# A minibinder against a TipAS antibiotic-recognition domain

The starting design was an 83-residue helical minibinder, modelled against a TipAS antibiotic-recognition domain-containing protein from Lachnospiraceae. All structures and binding changes here were computed, and none was observed experimentally.

Target sequence: MKNGKKHYIKTVSSEEMQKGYAKVVEWYGGKEQFLSVANNPISKEAAESYNQQFDNLLYKLAAKKVCSPDSSEVRELVSEYGFLMKQLSQIKKEHGLMVAQAQYYRNEKIKPMIDEKYGNGTAEFFAQAFEAFYKDK

Starting binder sequence: MELSEEDIEDFIDILVSIFGDGDLFVPILVKLAKSNEKVKKLISTVAKSDKGNFFVVAVNVLRKLLKILIEQYDEEEEEEEEE

A model of the two together, with the target as the first chain:
Amino acid sequence: MKNGKKHYIKTVSSEEMQKGYAKVVEWYGGKEQFLSVANNPISKEAAESYNQQFDNLLYKLAAKKVCSPDSSEVRELVSEYGFLMKQLSQIKKEHGLMVAQAQYYRNEKIKPMIDEKYGNGTAEFFAQAFEAFYKDK
Amino acid sequence: MELSEEDIEDFIDILVSIFGDGDLFVPILVKLAKSNEKVKKLISTVAKSDKGNFFVVAVNVLRKLLKILIEQYDEEEEEEEEE
Repeated sequence: MKNGKKHYIKTVSSEEMQKGYAKVVEWYGGKEQFLSVANNPISKEAAESYNQQFDNLLYKLAAKKVCSPDSSEVRELVSEYGFLMKQLSQIKKEHGLMVAQAQYYRNEKIKPMIDEKYGNGTAEFFAQAFEAFYKDK
Repeated sequence: MELSEEDIEDFIDILVSIFGDGDLFVPILVKLAKSNEKVKKLISTVAKSDKGNFFVVAVNVLRKLLKILIEQYDEEEEEEEEE
């Protein structure tokens, strides 16, 4: 019998497992689509390129702190960020992904790291810019 | 060196917060990390590495964790059909 595998079943309920599975399918547009992505890891060269592109975008966005988070220049940078994040993640839910960005930069463990790197008040500005972009879509 | 359970939970919370649906995924992934040594080792290895450019690392780690979830779901379906 299969008693050796029930370890996972007892810790994660059948209902939780089913909801998690369904959400992954929703995020990627299908189980096979997800597996294709998960089985094709990001190359070292691509990873370095993504890291540099995100760093450049965040520095550019931080430099716009004196602007309205809803200004056209800020929206252009947020749009580039969103495109890059969708390209990196391969997650199909643009709306949910952008909402998550606003919440991420307001996380109390993340805000200090962002503000140390990019200057005081930067994480909150990022969150406001992502929220403003969400309202326009 | 092994991370505390609290450190693992904190890392998973940050990881999932990038992508959303944390109300669903954080409890699931924390439970997997507590019960699956492969998951625990993956998180420990990544959490110890340089976090300078976190998004790529986060995407790679999340994909591996979700793949484990999908594989476990498939195994449960097969066992139910066999029994």

The binder's fourth helix lay along a largely hydrophobic target surface, running from Phe54 and Met85 past Trp27 and Phe34 to Met17. Its first helix reached the target's Tyr104 and Lys109, and its second covered the stretch from Thr11 to Trp27.

Each candidate was compared with the reference, the best design up to that point, and its mutations were kept only if it took over that role. Mutated residues always belong to the binder, and their contact partners to the target.

## 1. Val59 and Leu66

Mutating valine 59 to threonine and leucine 66 to asparagine was predicted to strongly disfavor complex formation. The model could not place the binder reliably, so the new contacts were unknown. Leu66 had rested against the target's Val24, Trp27 and Phe34, a greasy patch that would offer a polar amide little compensation for shedding water.

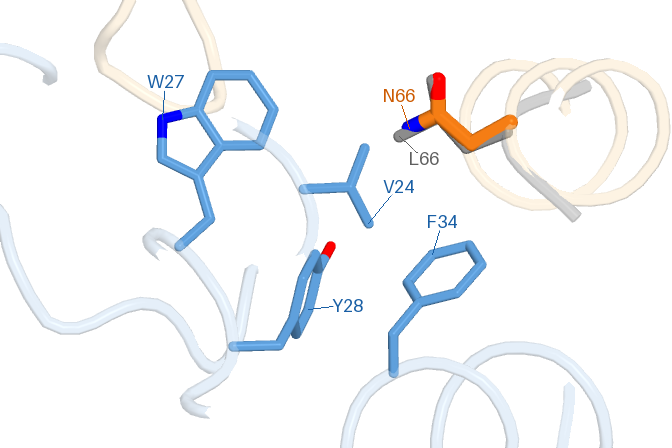
Leucine 66 to asparagine near Val24, Trp27 and Phe34, with the old side chain gray, the new one orange and target residues blue. Dashes in these pictures mark polar contacts in a single prediction; the text counts only contacts that most of the models share.

## 2. Asp21 and Val59

With aspartate 21 to glycine and valine 59 to threonine, predicted binding held steady. Gly21 gave up a salt bridge to Lys23 and a hydrogen bond to Trp27. Thr59, shaped much like valine, kept Leu88 and exchanged Ser89 for Ile42. Its tolerance here pointed to Asn66 as the likelier problem in candidate 1.

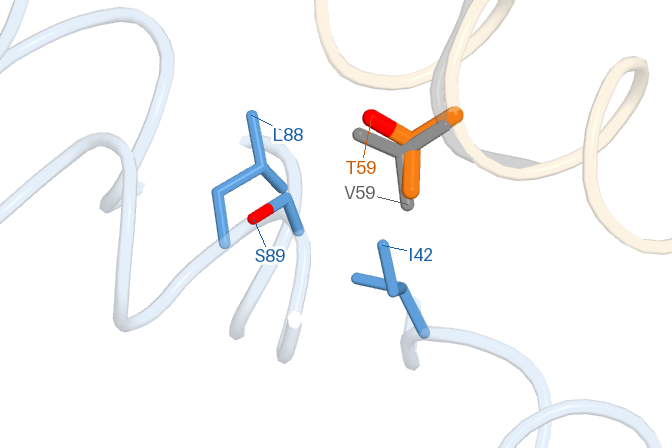
Valine 59 to threonine beside the target's Ile42, Leu88 and Ser89.

## 3. Phe54 and Leu66

In the model, phenylalanine 54 to tryptophan with leucine 66 to tyrosine appeared to compromise binding severely. No dependable bound arrangement emerged. The binder's Phe54 had only grazed Tyr104, whereas Leu66 was nestled among hydrophobic side chains. Tyrosine may have been too bulky there, though the tryptophan could also have contributed.

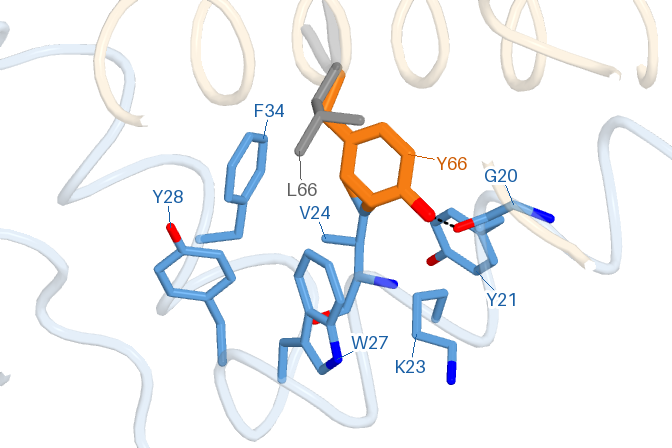
Leucine 66 to tyrosine among the target's Val24, Trp27 and Phe34.

## 4. Asp21 and Ile70

Aspartate 21 to glycine plus isoleucine 70 to leucine likely disfavored complex formation in the prediction. Gly21 again lost its polar contacts, while Leu70 kept Tyr21 and Phe34 but let go of Val24. Since Gly21 had been tolerated in candidate 2, isoleucine's branching pattern probably suited this spot better than leucine's.

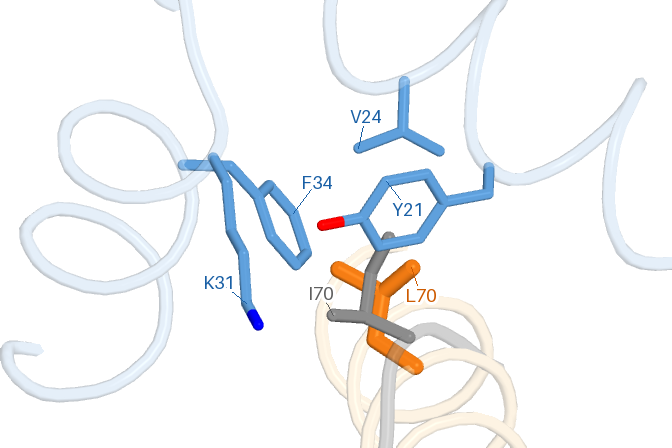
Isoleucine 70 to leucine with the target's Tyr21, Val24 and Phe34.

## 5. Phe19 and Glu75

The computed verdict on phenylalanine 19 to glycine and glutamate 75 to glutamine was little change. Removing the ring sacrificed packing against Trp27 and Ile91, and position 75 remained peripheral. The binder's Lys51 picked up Met113 and a salt bridge to Glu116, which may have offset the loss.

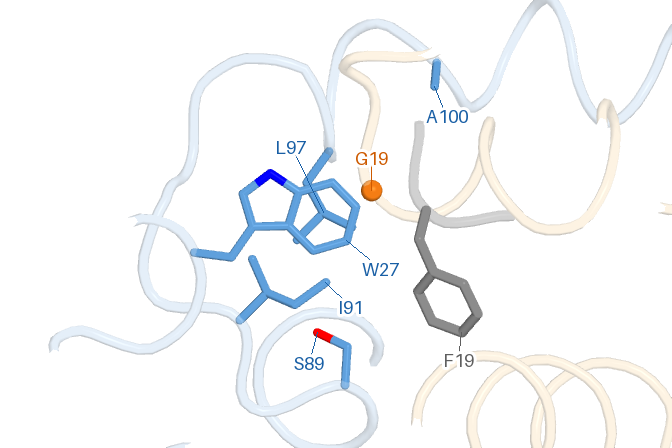
Phenylalanine 19 to glycine near the target's Trp27, Ile91 and Leu97.

## 6. Ile28 and Asn60

Isoleucine 28 to valine with asparagine 60 to serine appeared to weaken modelled binding. Both smaller residues kept their partners, Val28 against Glu16 and Ser60 faintly against Ile42. However, the binder's Asp21 lost Trp27 and its Phe25 lost Val24, suggesting that the second helix sat less snugly.

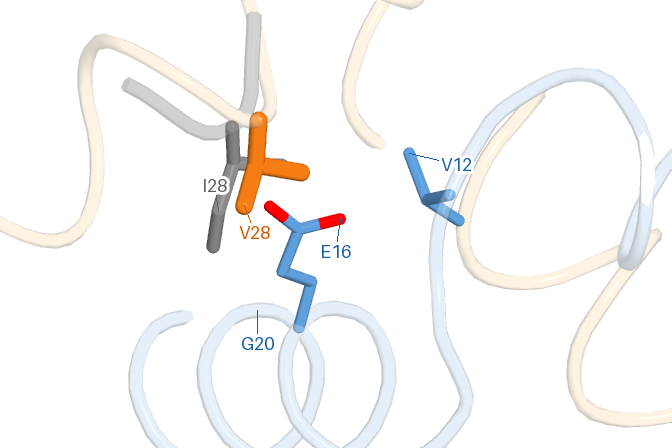
Isoleucine 28 to valine by the target's Val12, Glu16 and Gly20.

## 7. Asp21 and Tyr73

Changing aspartate 21 to serine and tyrosine 73 to proline was expected to disfavor complex formation. Ser21 still touched Lys23, without the salt bridge. Tyr73 had covered Met17, Gln18 and Tyr21, but proline made no lasting contact. Proline also disrupts helices, which may explain why the neighboring Asp74 lost its salt bridge to the target's Lys31.

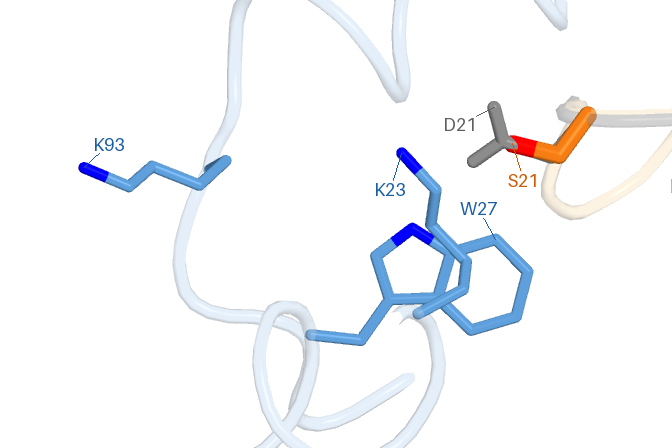
Aspartate 21 to serine beside the target's Lys23 and Trp27.

## 8. Leu24 and Asp74

With leucine 24 to isoleucine and aspartate 74 to glutamate, predicted binding improved. Ile24 kept Lys19 but dropped Lys23, Glu74 preserved the salt bridge to the target's Lys31, and the binder's Lys51 gained Met113. Glutamate's longer reach and greater helix propensity may have helped, although neither mutation was tested alone. This candidate became the reference, carrying both forward.

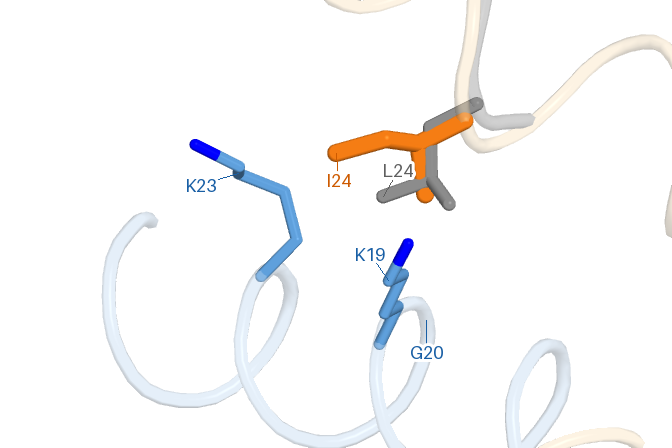
Leucine 24 to isoleucine alongside the target's Lys19, Gly20 and Lys23.

## 9. Leu42 and Phe54

According to the model, leucine 42 to histidine with phenylalanine 54 to leucine was roughly neutral. Position 42, on the third helix, stayed clear of the target. The binder's Phe54 had leaned on Tyr104 in this reference, while leucine merely brushed it and Ile110, so the ring seemed dispensable.

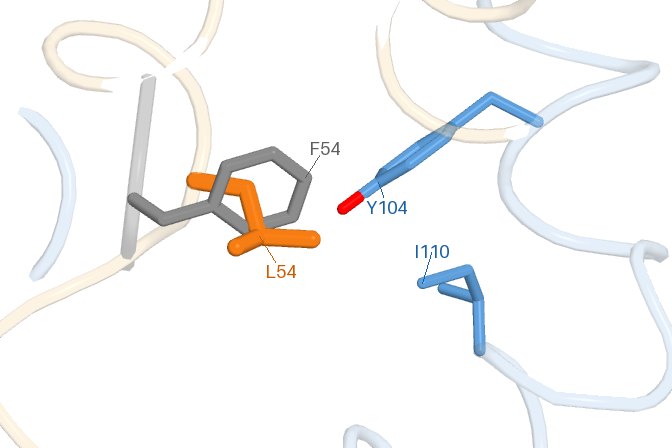
Phenylalanine 54 to leucine near the target's Tyr104 and Ile110.

## 10. Ser17 and Glu74

Serine 17 to arginine plus glutamate 74 to tyrosine was computed to disfavor complex formation heavily. Arg17, like serine, hardly engaged the target. Tyr74 lay against the target's Lys31 but, being uncharged, could not keep the salt bridge, a plausible source of the drop.

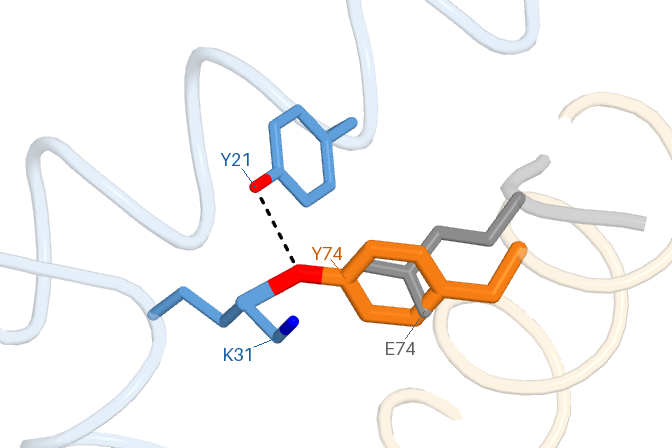
Glutamate 74 to tyrosine with the target's Tyr21 and Lys31.

## 11. Phe55 and Leu62

After phenylalanine 55 to glutamate and leucine 62 to lysine, predicted binding worsened sharply. Glu55 stayed among the target's Phe54, Tyr81 and Met85 and hydrogen-bonded to Tyr81, but lost Tyr104. Lys62 took over leucine's contact with Trp27. Both put charges against hydrophobic surfaces, probably at a desolvation cost that the hydrogen bond could not repay.

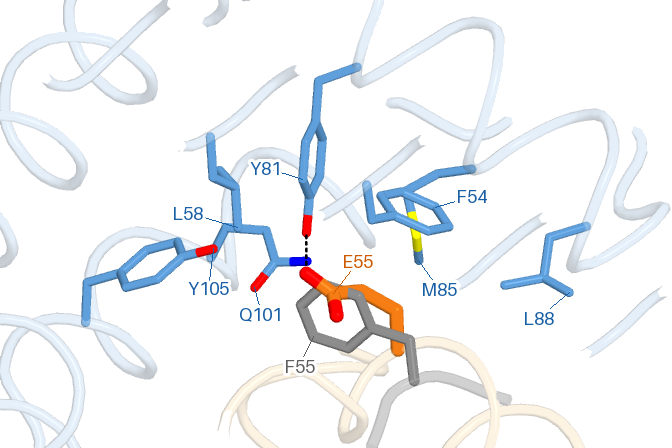
Phenylalanine 55 to glutamate among the target's Phe54, Tyr81 and Met85.

## 12. Val56 and Glu74

Valine 56 to leucine with glutamate 74 to proline appeared to compromise binding in the model. Val56 had fitted among Ile42, Ala47, Tyr50 and Leu88, yet the larger leucine held only Ala47. Pro74 forfeited the salt bridge to the target's Lys31. Either loss could have accounted for the decline.

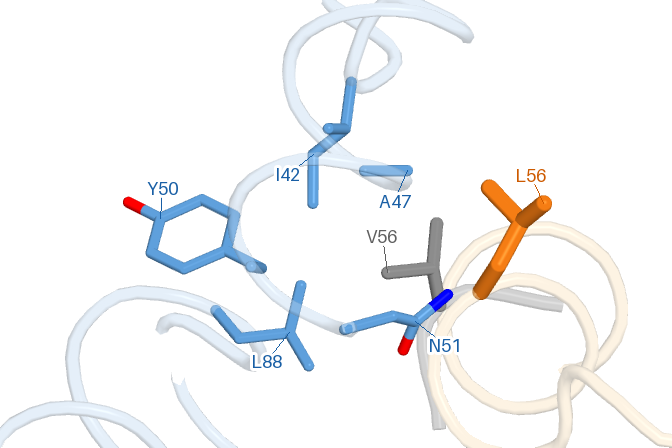
Valine 56 to leucine near the target's Ile42, Ala47, Tyr50 and Leu88.

## 13. Val56 and Asn60

Valine 56 to leucine and asparagine 60 to phenylalanine were together predicted to disfavor complex formation greatly. Leu56 again retained only Ala47, and Phe60 lost even asparagine's light touch on Ile42. These positions lie one helical turn apart, so enlarging both may have kept that stretch from settling against the target.

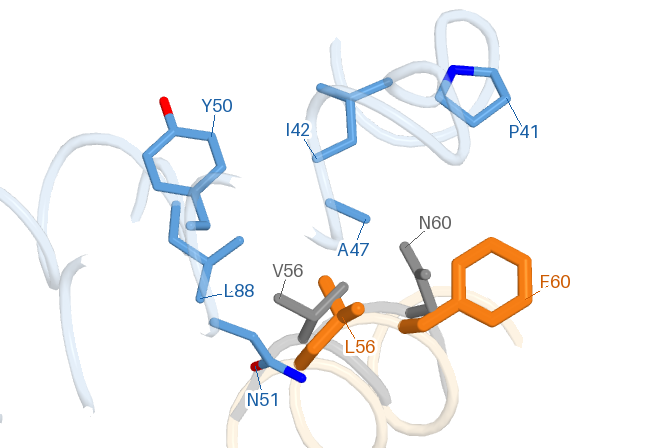
Valine 56 to leucine and asparagine 60 to phenylalanine by the target's Ile42, Ala47 and Leu88.

## 14. Leu32 and Val59

For leucine 32 to glutamine with valine 59 to isoleucine, the computed verdict was weaker binding. Polar Gln32 only skimmed Val12, which leucine had pressed against. Ile59 met the same Leu88 and Ser89 as valine, so its extra bulk found no new partner. Lost packing or crowding could each have contributed.

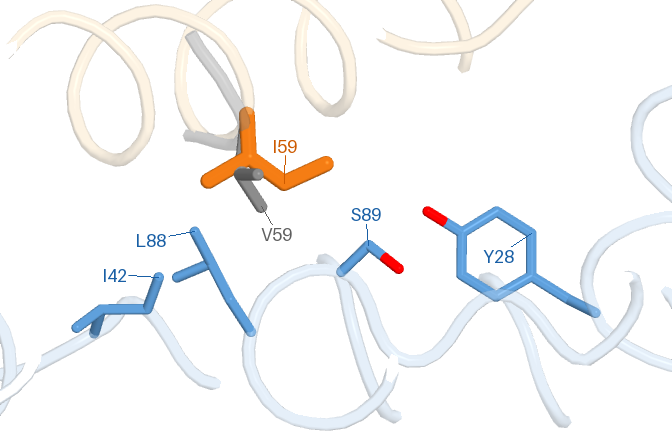
Valine 59 to isoleucine beside the target's Leu88 and Ser89.

## 15. Asp10 and Phe55

Aspartate 10 to alanine with phenylalanine 55 to methionine appeared neutral for modelled binding. Ala10 surrendered the salt bridge to Lys109. Met55 lost Tyr81 but kept the target's Phe54, Met85 and Tyr104. Alongside candidate 11, this suggested that the pocket needed a sizeable nonpolar side chain, though not necessarily an aromatic one.

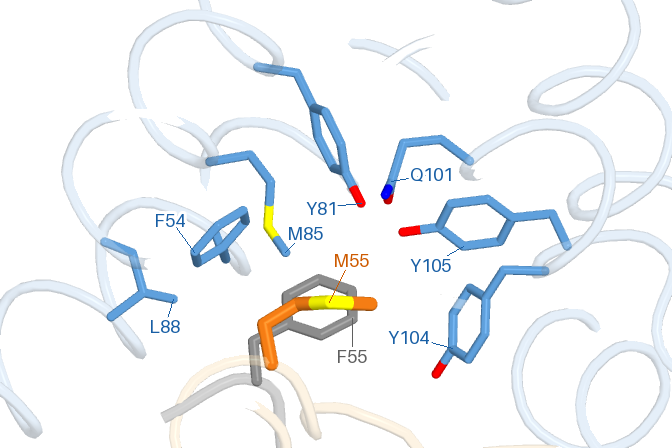
Phenylalanine 55 to methionine among the target's Phe54, Met85 and Tyr104.

## 16. Lys51 and Leu66

Lysine 51 to glutamate plus leucine 66 to valine was expected to disfavor complex formation strongly. Glu51 left Met113, a contact that candidate 9 had lost with little effect. The shorter Val66 kept Val24 and Phe34 but no longer reached Trp27. An underfilled pocket was a plausible cause, though the charge reversal could not be excluded.

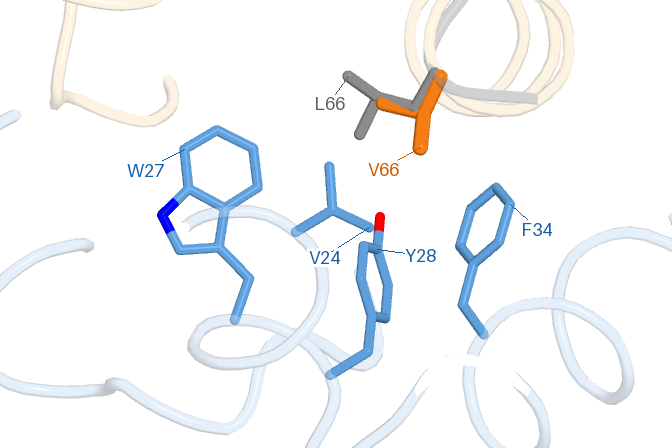
Leucine 66 to valine facing the target's Val24, Trp27 and Phe34.

## 17. Asn60 and Glu74

With asparagine 60 to aspartate and glutamate 74 to tryptophan, predicted binding fell steeply. Asp60 remained at the margin, near Pro41 and Ile42. Trp74 spread over the target's Tyr21 and Lys31 but lost the salt bridge. As with tyrosine, aromatic packing seemed a poor substitute for charge pairing.

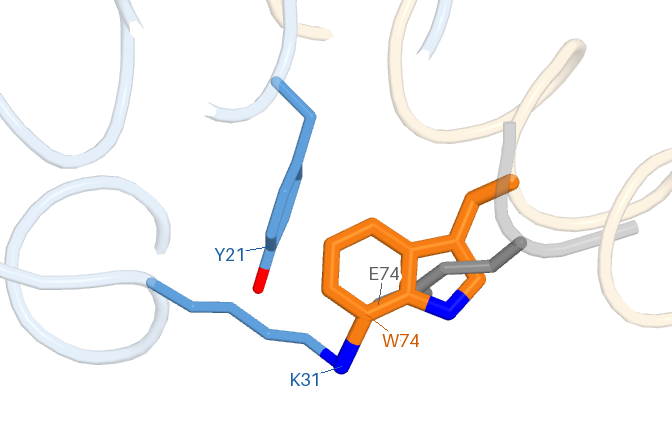
Glutamate 74 to tryptophan against the target's Tyr21 and Lys31.

## 18. Arg63 and Glu83

In the model, arginine 63 to isoleucine with glutamate 83 to asparagine appeared to boost binding. Arg63 had contacted Val37 and Ala38 and hydrogen-bonded to the backbone of Leu88 and Ser89. Ile63 gave up those bonds and settled against Phe34 and Ala38, while the terminal Asn83 scarcely reached Lys2. Replacing a charge beside this hydrophobic patch plausibly helped, although the mutations were not separated. Both were kept in the new reference.

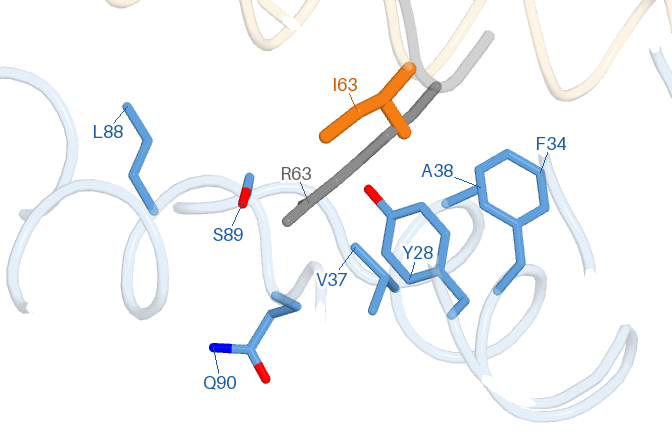
Arginine 63 to isoleucine near the target's Phe34, Ala38, Leu88 and Ser89.

## The final design

Candidate 18 was the best overall, combining Ile24, Ile63, Glu74 and Asn83. Its interface was modelled with confidence, and its predicted binding was far better than that of the starting design.

Final binder sequence: MELSEEDIEDFIDILVSIFGDGDIFVPILVKLAKSNEKVKKLISTVAKSDKGNFFVVAVNVLIKLLKILIEQYEEEEEEEEEN

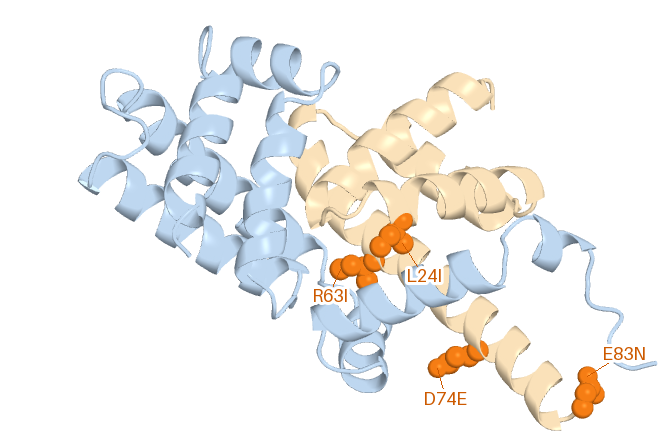
The final complex, with the target pale blue, the binder pale orange and side chains that differ from the start as orange spheres.

## What this target wants from a binder

Because mutations came in pairs, preferences at single positions remained inferences. The predictions favored a closely fitted hydrophobic face on the binder's fourth helix. That meant phenylalanine or methionine at 55, compact valine at 56, and valine or threonine at 59. Further along, they favored isoleucine at 63, leucine at 66 and isoleucine at 70, all against the target's Phe34, followed by tyrosine at 73 over Met17 and Tyr21. On the second helix, they leaned toward keeping Ile28 and Leu32.

Among the charged contacts, the predictions favored an acid at binder position 74, glutamate in the best design, paired with the target's Lys31. The salt bridges from binder positions 10 and 21 seemed expendable.

The changes to avoid, as predicted, were charges at 55 and 62, a polar, larger or smaller residue at 66, extra bulk at 56, proline at 73 or 74, and an aromatic ring in place of the acid at 74.